Mutations in a minibinder against an Aeromonas DUF7079 family protein

Target, a DUF7079 family protein from Aeromonas (possibly a single domain): MADQVTTKDLYEALSDIFIDNEVDYAHIASIARHFPLVHVEWVLFEWVAPICCTNGCSPVPPVWSGFQSELLWHDIQALLAKQKNAGLVMRFLFHLRGRCLRRVYADEWRTLSALLALE

Starting minibinder: LLLLYIFMIKVPIIAKNTMEARRKGIPPEDFKDYILKNNPDITEADIDFVFKLGEIPPKYYFKPR

Here is the predicted structure of the unmutated complex.
């Protein structure tokens, strides 16, 4: 009962990639291993990264080391609604952003996916 | 449309480089030069735009300790 890993847990775990502290990839993998690899990749680059990469939009860092799970979940739901209702121009821009994010964060994905492959 | 393009494409590049600079201990006053040095397609105006957006206080995305 208490052992269930939820989608909200996945969002929070992946968001740790975008904090200033050293990233604990083993912890992220312990959560992400409960989901298909293709799903983890999609969630990371299409939902989590677009929201969480903005932690780097300020030269002054936040003092604290994580994203609030409830606020992240809410923002992801809002992003999903925008994606579902997107016209042609916005769908193209979301596609370009997704390609950009995969290039920019390729090393982070390689690190995480290597740990997932050990299992 | 231009604003959306900058937001969707250049923001991730600038944001990641800023986080790298912070993790390396580079002083904030040197972040712009760090970003420009490593990203020939990024302009000073692009960085200024992104950092201006970041001056708006964010929601409580970050956990307190």
């Amino acid at each position: 009962m208490a052992d269930q890993v939820t989608t909200k847990d996945l969002y929070e775990a992946l968001s740790d990639i975008f904090i200033d502290n050293e990233v604990d990839y083993a912890h992220i993998a312990s959560i992400a291993r409960h989901f298909p690899l293709v799903h983890v990749e999609w969630v990371l680059f299409e939902w989590v990264a677009p929201i969480c990469c903005t932690n780097g939009c300020s030269p002054v860092p936040p003092v604290w080391s994580g994203f609030q799970s409830e606020l992240l979940w809410h923002d992801i739901q809002a992003l999903l609604a925008k994606q579902k209702n997107a016209g042609l121009v916005m769908r193209f821009l979301f596609h370009l952003r997704g390609r950009c994010l995969r290039r920019v964060y390729a090393d982070e994905w390689r690190t995480l996916s290597a740990l997932l492959a050990l299992e | 449309l231009l604003l959306l393009y900058i937001f969707m494409i250049k923001v991730p590049i600038i944001a990641k480089n800023t986080m790298e600079a912070r993790r390396k201990g580079i002083p904030p006053e040197d972040f712009k030069d760090y970003i420009l040095k490593n990203n020939p397609d990024i302009t000073e105006a692009d960085i200024d735009f992104v950092f201006k957006l970041g001056e708006i206080p964010p929601k409580y995305y970050f956990k307190p300790r």

All structures and outcomes were computed predictions, and none was measured in the laboratory.

1. Modelling of Ala15 to Met, in the binder's first helix, placed it above the starting design. Alanine had reached only target Gly56, whereas methionine also lay against Cys53, Thr54 and Cys57. The long, flexible side chain probably covered surface that a methyl group left open, although contacts also shifted near the binder's N terminus. This design became the parent.

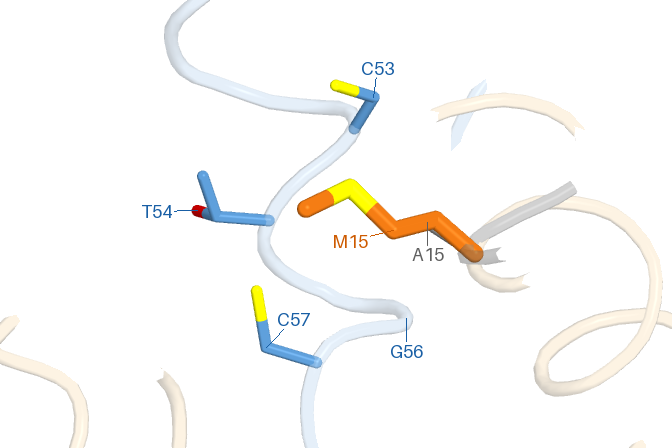
Ala15 to Met beside target Cys53, Thr54, Gly56 and Cys57, with the old side chain gray, the new one orange and target residues blue. Dashes in these pictures mark polar contacts in a single prediction; some don't hold up in repeat predictions, and the text doesn't count them.

2. The variant with Met15 to Ala and Tyr60 to Pro was predicted to underperform the parent. Position 15 again touched only target Gly56. In the binder's C-terminal loop, Tyr60 had contacted target Ile51, Phe67, Leu71 and Leu72 and hydrogen-bonded to Asp75, and proline retained only Leu71. Both mutations removed contacts, so either could have contributed.

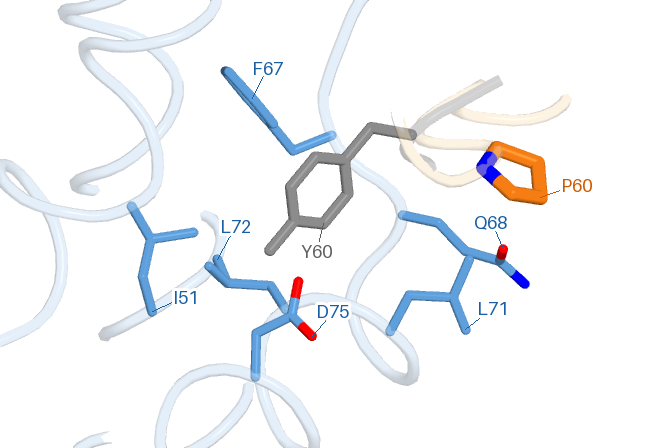
Tyr60 to Pro with target Ile51, Phe67, Leu71, Leu72 and Asp75.

3. Checked in silico, Leu1 to Met with Tyr5 to Glu looked like a large upgrade. Glu5, in the first helix, kept tyrosine's contacts with target Leu96 and Arg99 and added a salt bridge to Arg99. Met1 only grazed target Arg103, where leucine had rested on Phe92. Binder Tyr61 also replaced Tyr60 against target Phe67 and Leu71. The new charge pair was a plausible cause, but neither mutation was tested alone. This design became the parent.

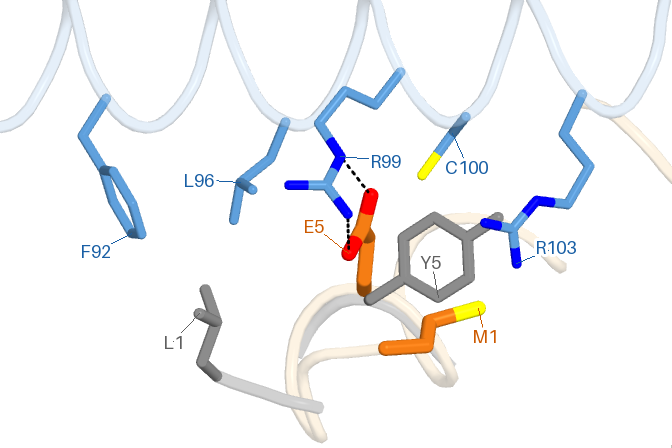
Tyr5 to Glu and Leu1 to Met with target Phe92, Leu96, Arg99 and Arg103.

4. Met19 to Gln was predicted to make the binder bind far worse. Methionine, in the first helix, had lain against target Phe18, Asn55 and Gly56, and the variant could not be placed reliably on the target. Since the two side chains are similar in length, the likely problem was a polar amide at a site that preferred a nonpolar group.

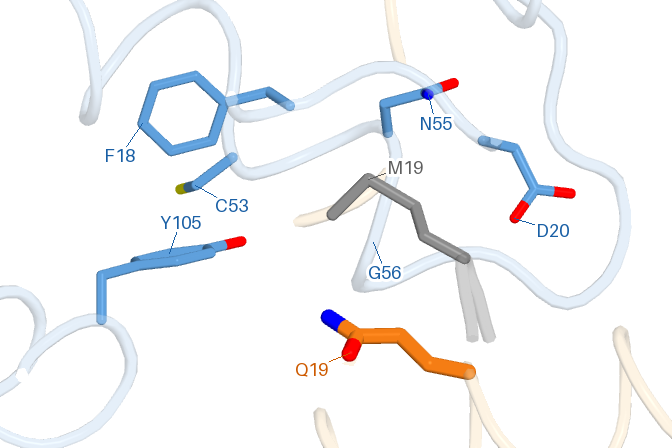
Met19 to Gln with target Phe18, Asn55 and Gly56.

5. The combination of Ile13 to Leu, Phe62 to Pro and Lys63 to Glu gave a large loss in predicted affinity. Leu13 kept the contact with target Val104, and loop positions 62 and 63 met the target only lightly before and after. Binder Tyr60, however, displaced Tyr61 from target Phe67 and Leu71. Proline may have reshaped the loop, but the direct contacts did not explain so large a loss.

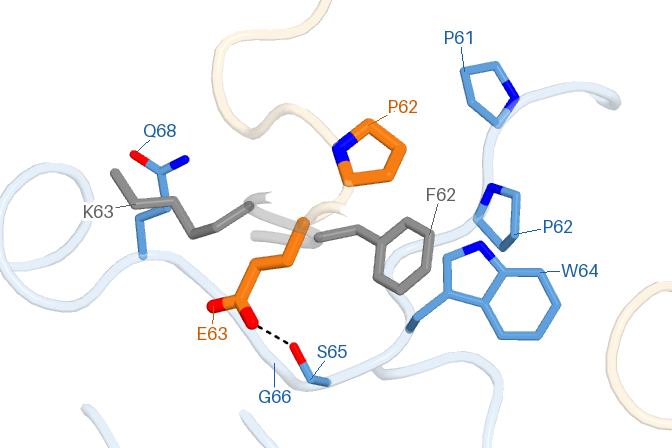
Lys63 to Glu and Phe62 to Pro with target Pro62, Trp64, Ser65 and Gln68.

6. With Lys16 to Glu in place, the binder fell far short of the parent in the prediction. From the first helix, lysine had hydrogen-bonded to the backbone of target Val104, contacted Val104 and Tyr105, and formed a salt bridge with Glu108. No dependable complex emerged for the variant. A carboxylate cannot donate that hydrogen bond and would be expected to repel Glu108.

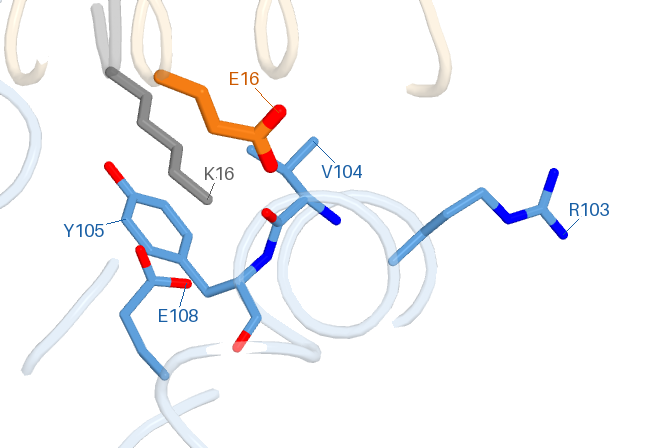
Lys16 to Glu, laid onto the parent's pose, with target Val104, Tyr105 and Glu108.

7. Modelling of Pro12 to Leu, Ile13 to Leu and Met19 to Ile together ranked the design above the parent. Leu12 added target Cys100 to proline's contacts with Leu101 and Val104. Leu13 stayed on target Val104, and Ile19 kept Phe18, Asn55 and Gly56. Leucine at 12 may have filled the hydrophobic patch better and steadied the first helix, though its share was not isolated. This design became the parent.

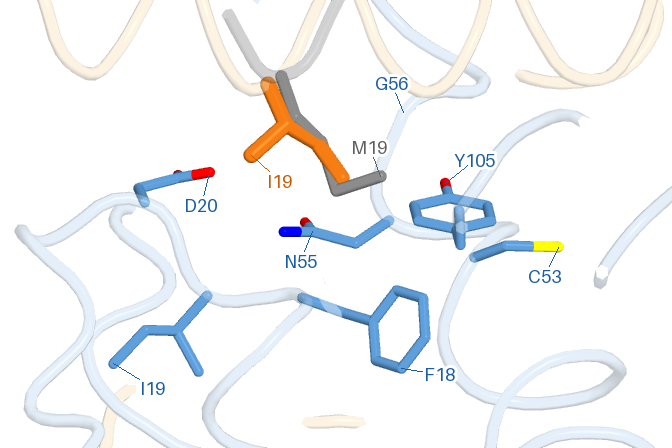
Met19 to Ile with target Phe18, Asn55 and Gly56.

8. The variant with Met15 to Leu, Thr18 to Asn and Pro28 to Gln trailed the parent in predicted binding. Leu15 kept target Cys53, Gly56 and Cys57, and Asn18 added a hydrogen bond to the backbone of the Gly56 it already touched. In the second helix, Gln28 reached target Pro59 and Pro61 as well as Val60. These gains did not explain the result, but binder Phe51 lost target Cys57 and Ser58, which may have outweighed them.

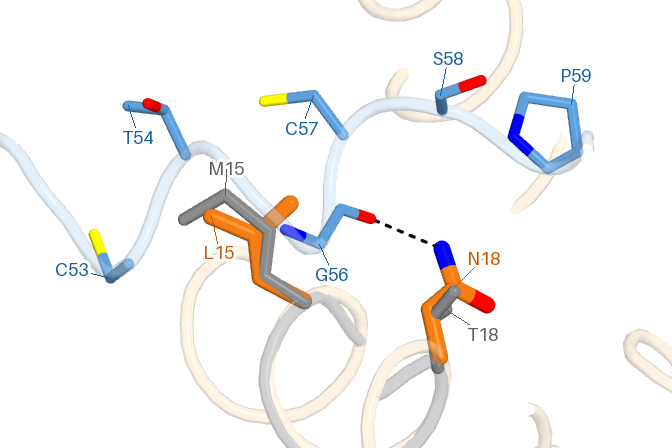
Met15 to Leu and Thr18 to Asn with target Cys53, Gly56 and Cys57.

9. Examined in silico, Ile9 to Glu with Val50 to Glu looked like a severe downgrade, and the binder's position became uncertain. Ile9 had rested on target Cys100 and Arg103, while Val50, in the third helix, had only brushed Cys57. Even with an arginine nearby, a charge at 9 may have disrupted nonpolar packing. Glu50 could also have disturbed the binder's fold.

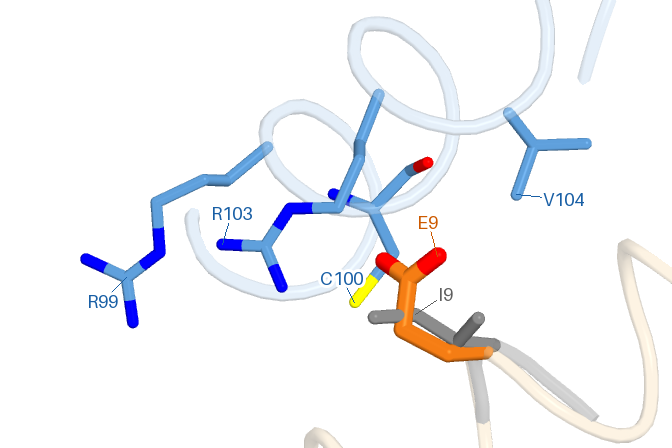
Ile9 to Glu, laid onto the parent's pose, with target Cys100 and Arg103.

10. Glu5 to Val with Lys16 to Arg was predicted to weaken binding. Val5 kept target Leu96 but lost Cys100 and the salt bridges that glutamate made to Arg99 and Arg103 in this parent. Arg16 preserved the salt bridge to target Glu108 but not the hydrogen bond to the Val104 backbone. Either loss could have been responsible.

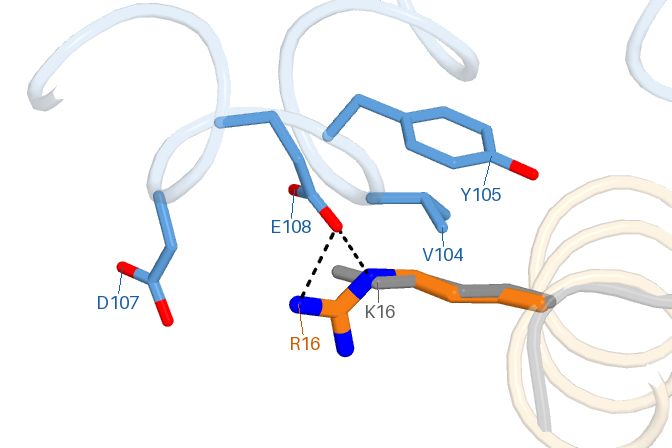
Lys16 to Arg with target Val104, Tyr105 and Glu108.

11. Lys16 to Leu produced a steep drop in predicted affinity, and no trustworthy binding mode was found. Leucine could supply neither the hydrogen bond to target Val104 nor the salt bridge to Glu108. Together with design 6, this suggested that the position needed lysine's amino group, and that avoiding repulsion was not enough.

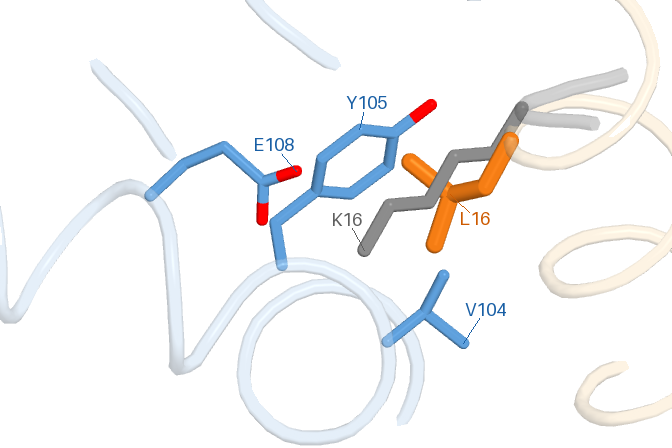
Lys16 to Leu, laid onto the parent's pose, with target Val104, Tyr105 and Glu108.

12. With Met15 to Trp, Lys16 to Ala and Arg22 to Ile in place, the modelled binder greatly underperformed the parent and had no well-defined placement. Arg22, late in the first helix, had formed a salt bridge with target Asp20 and hydrogen bonds to Asn55 and the Ser58 backbone. Isoleucine could make none of these, and tryptophan may have crowded target Cys53 and Cys57. Given design 11, losing Lys16 might alone have sufficed.

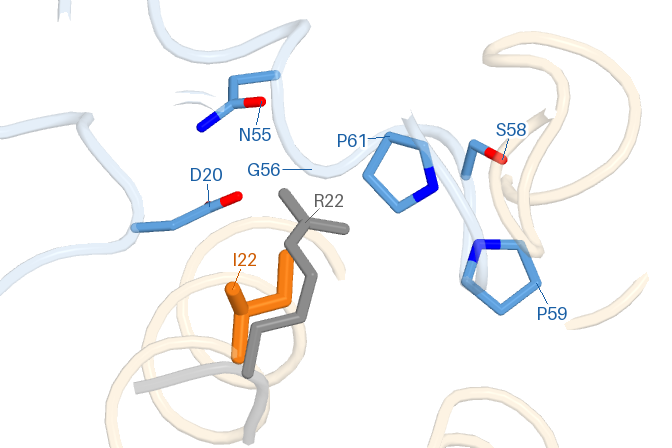
Arg22 to Ile, laid onto the parent's pose, with target Asp20, Asn55, Ser58 and Pro61.

13. Modelling of Leu12 to Asp put it far below the parent, without a credible bound arrangement. Leucine had sat against target Cys100, Leu101 and Val104. This patch had accepted both proline and leucine, so the likely penalty was burying a charge among nonpolar side chains.

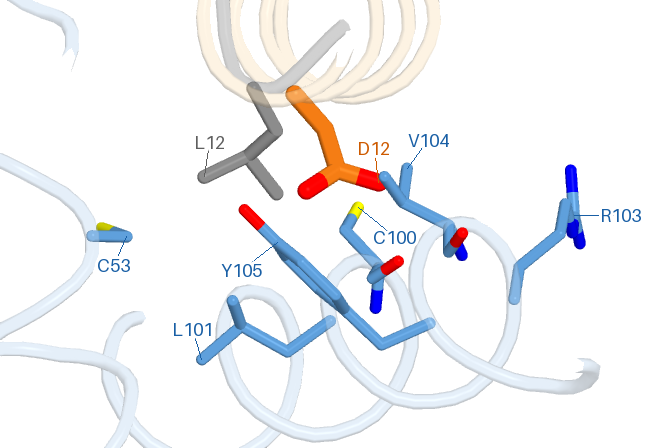
Leu12 to Asp, laid onto the parent's pose, with target Cys100, Leu101 and Val104.

14. The variant with Glu5 to Gln, Lys16 to Met and Arg22 to Gly was predicted to bind much less well than the parent, and in a different pose. Gln5 had no persistent partner, Met16 lay against target Cys100, Arg103 and Val104, and Gly22 only skimmed Cys53 and Thr54. The salt bridges from all three positions were gone, suggesting that they had helped hold the helix in register.

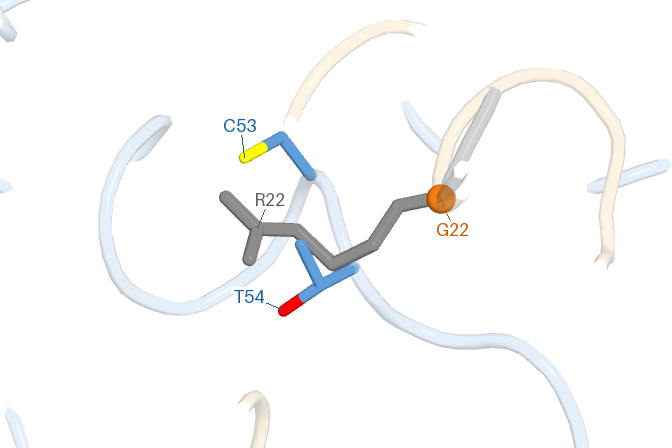
Arg22 to Gly with target Cys53 and Thr54, the old binder laid onto the new pose.

15. Checked in silico, Met15 to Tyr with Arg22 to Tyr looked like a downgrade. Tyr15 kept target Cys53 and Cys57 and exchanged Gly56 for Thr54. Tyr22 touched only target Pro62, giving up arginine's bonds to Asp20, Asn55 and Ser58. Binder Ile19 also lost target Phe18, and binder Phe31 lost Pro59. The missing polar network was a likely contributor, though the bulk of either ring may have mattered.

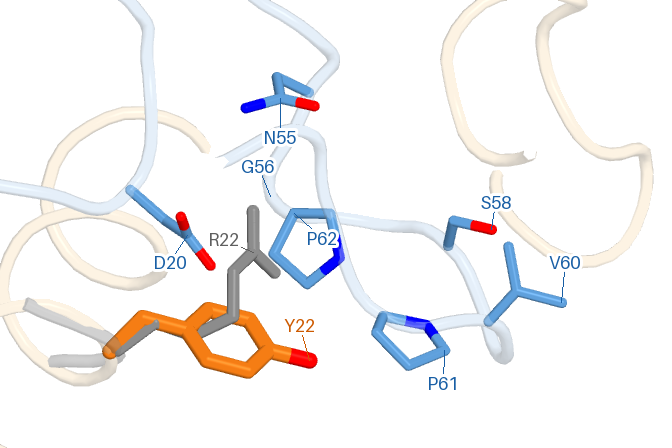
Arg22 to Tyr with target Asp20, Asn55, Ser58 and Pro62.

16. Lys63 to Glu made no clear difference to predicted binding, and the parent was retained. Lysine had formed a salt bridge with target Glu12, hydrogen-bonded through its backbone to Ser65, and touched Gly66 and Phe67. Glutamate contacted only target Gln68. The flexible tail's contacts here apparently contributed little, which made this mutation a less likely cause of the loss in design 5.

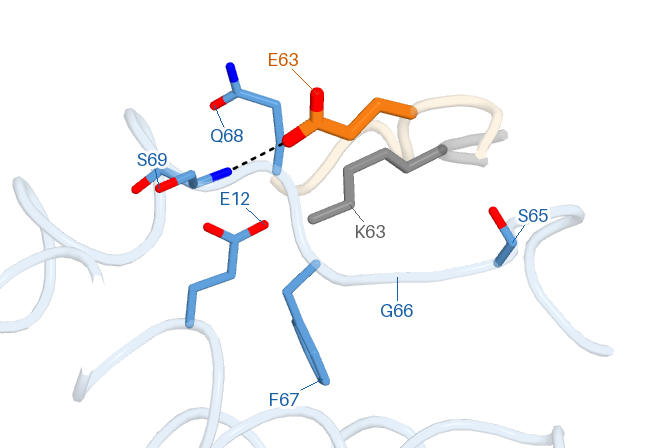
Lys63 to Glu with target Glu12, Ser65, Gly66, Phe67 and Gln68.

17. Met8 to Val left predicted affinity about level with that of the parent, which was kept. The shorter side chain, in the first helix, held target Cys100 but no longer reached Leu96. That contact was apparently dispensable, perhaps because binder Leu4 and Glu5 also covered Leu96.

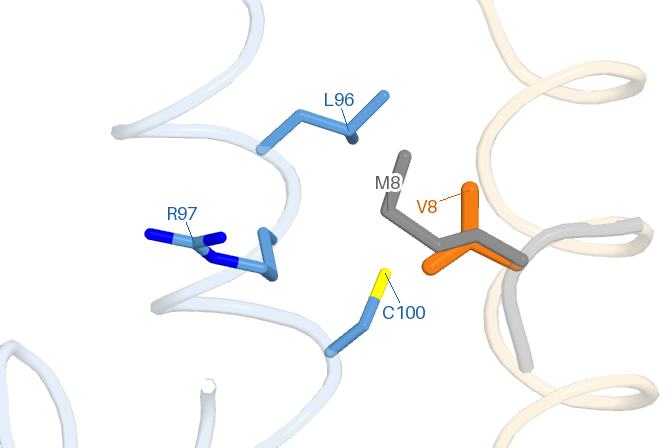
Met8 to Val with target Leu96 and Cys100.

18. With Leu13 to His and Phe31 to Pro in place, the binder underperformed the parent in the prediction. His13 still met target Val104 and Pro31 still met target Pro59, so the contacts did not explain the decline. Histidine may have suited valine less well, or proline may have strained the second helix.

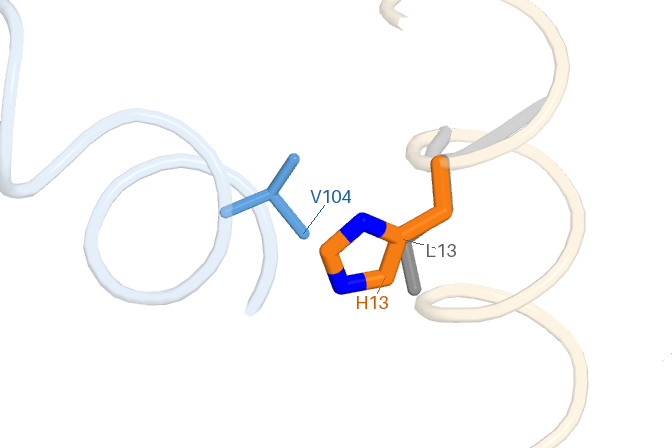
Leu13 to His with target Val104.

19. Modelling of Ile9 to Leu placed it about level with the parent, which was retained. Both isomers lay against target Cys100 and Arg103, suggesting that the position of the branch mattered little in a nonpolar side chain of this size.

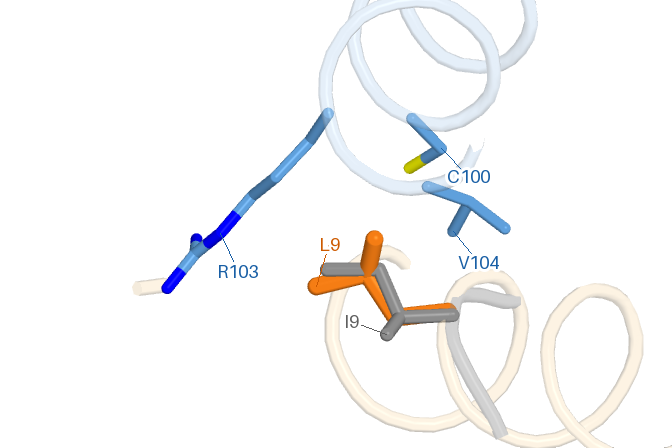
Ile9 to Leu with target Cys100 and Arg103.

Design 7 was the best overall, with a confidently predicted interface and a ranking far above the start. It carried Leu1 to Met, Tyr5 to Glu, Pro12 to Leu, Ile13 to Leu, Ala15 to Met and Met19 to Ile.

Final minibinder: MLLLEIFMIKVLLIMKNTIEARRKGIPPEDFKDYILKNNPDITEADIDFVFKLGEIPPKYYFKPR

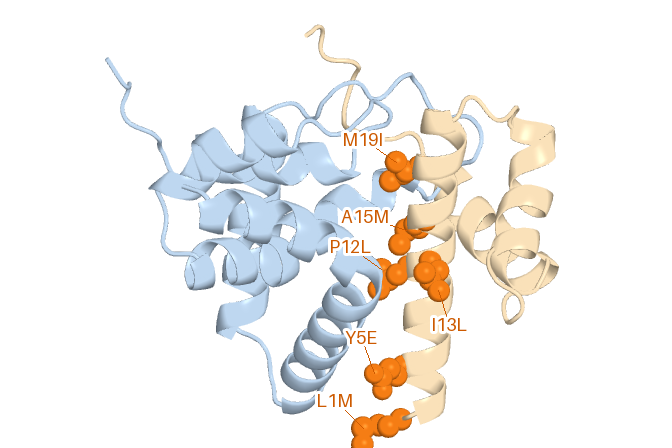
The final complex, with the target pale blue, the binder pale orange and the side chains that differ from the start as orange spheres.

The predictions favored an interface carried by the binder's first helix, with a nonpolar face held between charged anchors. That face comprised Ile or Leu at 9 and Leu at 12 and 13 against the target surface from Cys100 to Val104, Met at 15 against target Cys53 to Cys57, and a nonpolar residue at 19 beside target Phe18. The best-supported anchor was Lys16, bonded to target Glu108 and the Val104 backbone. Glu5, facing target Arg99 and Arg103, and Arg22, facing target Asp20 and Asn55, also appeared valuable, although each was changed only alongside other mutations. Binder positions 8 and 63 tolerated the substitutions tried alone. The predictions argued against replacing Lys16, placing a charge at 12 or an amide at 19, and, less certainly, against acids at 9 and 50 or new prolines at 31, 60 and 62.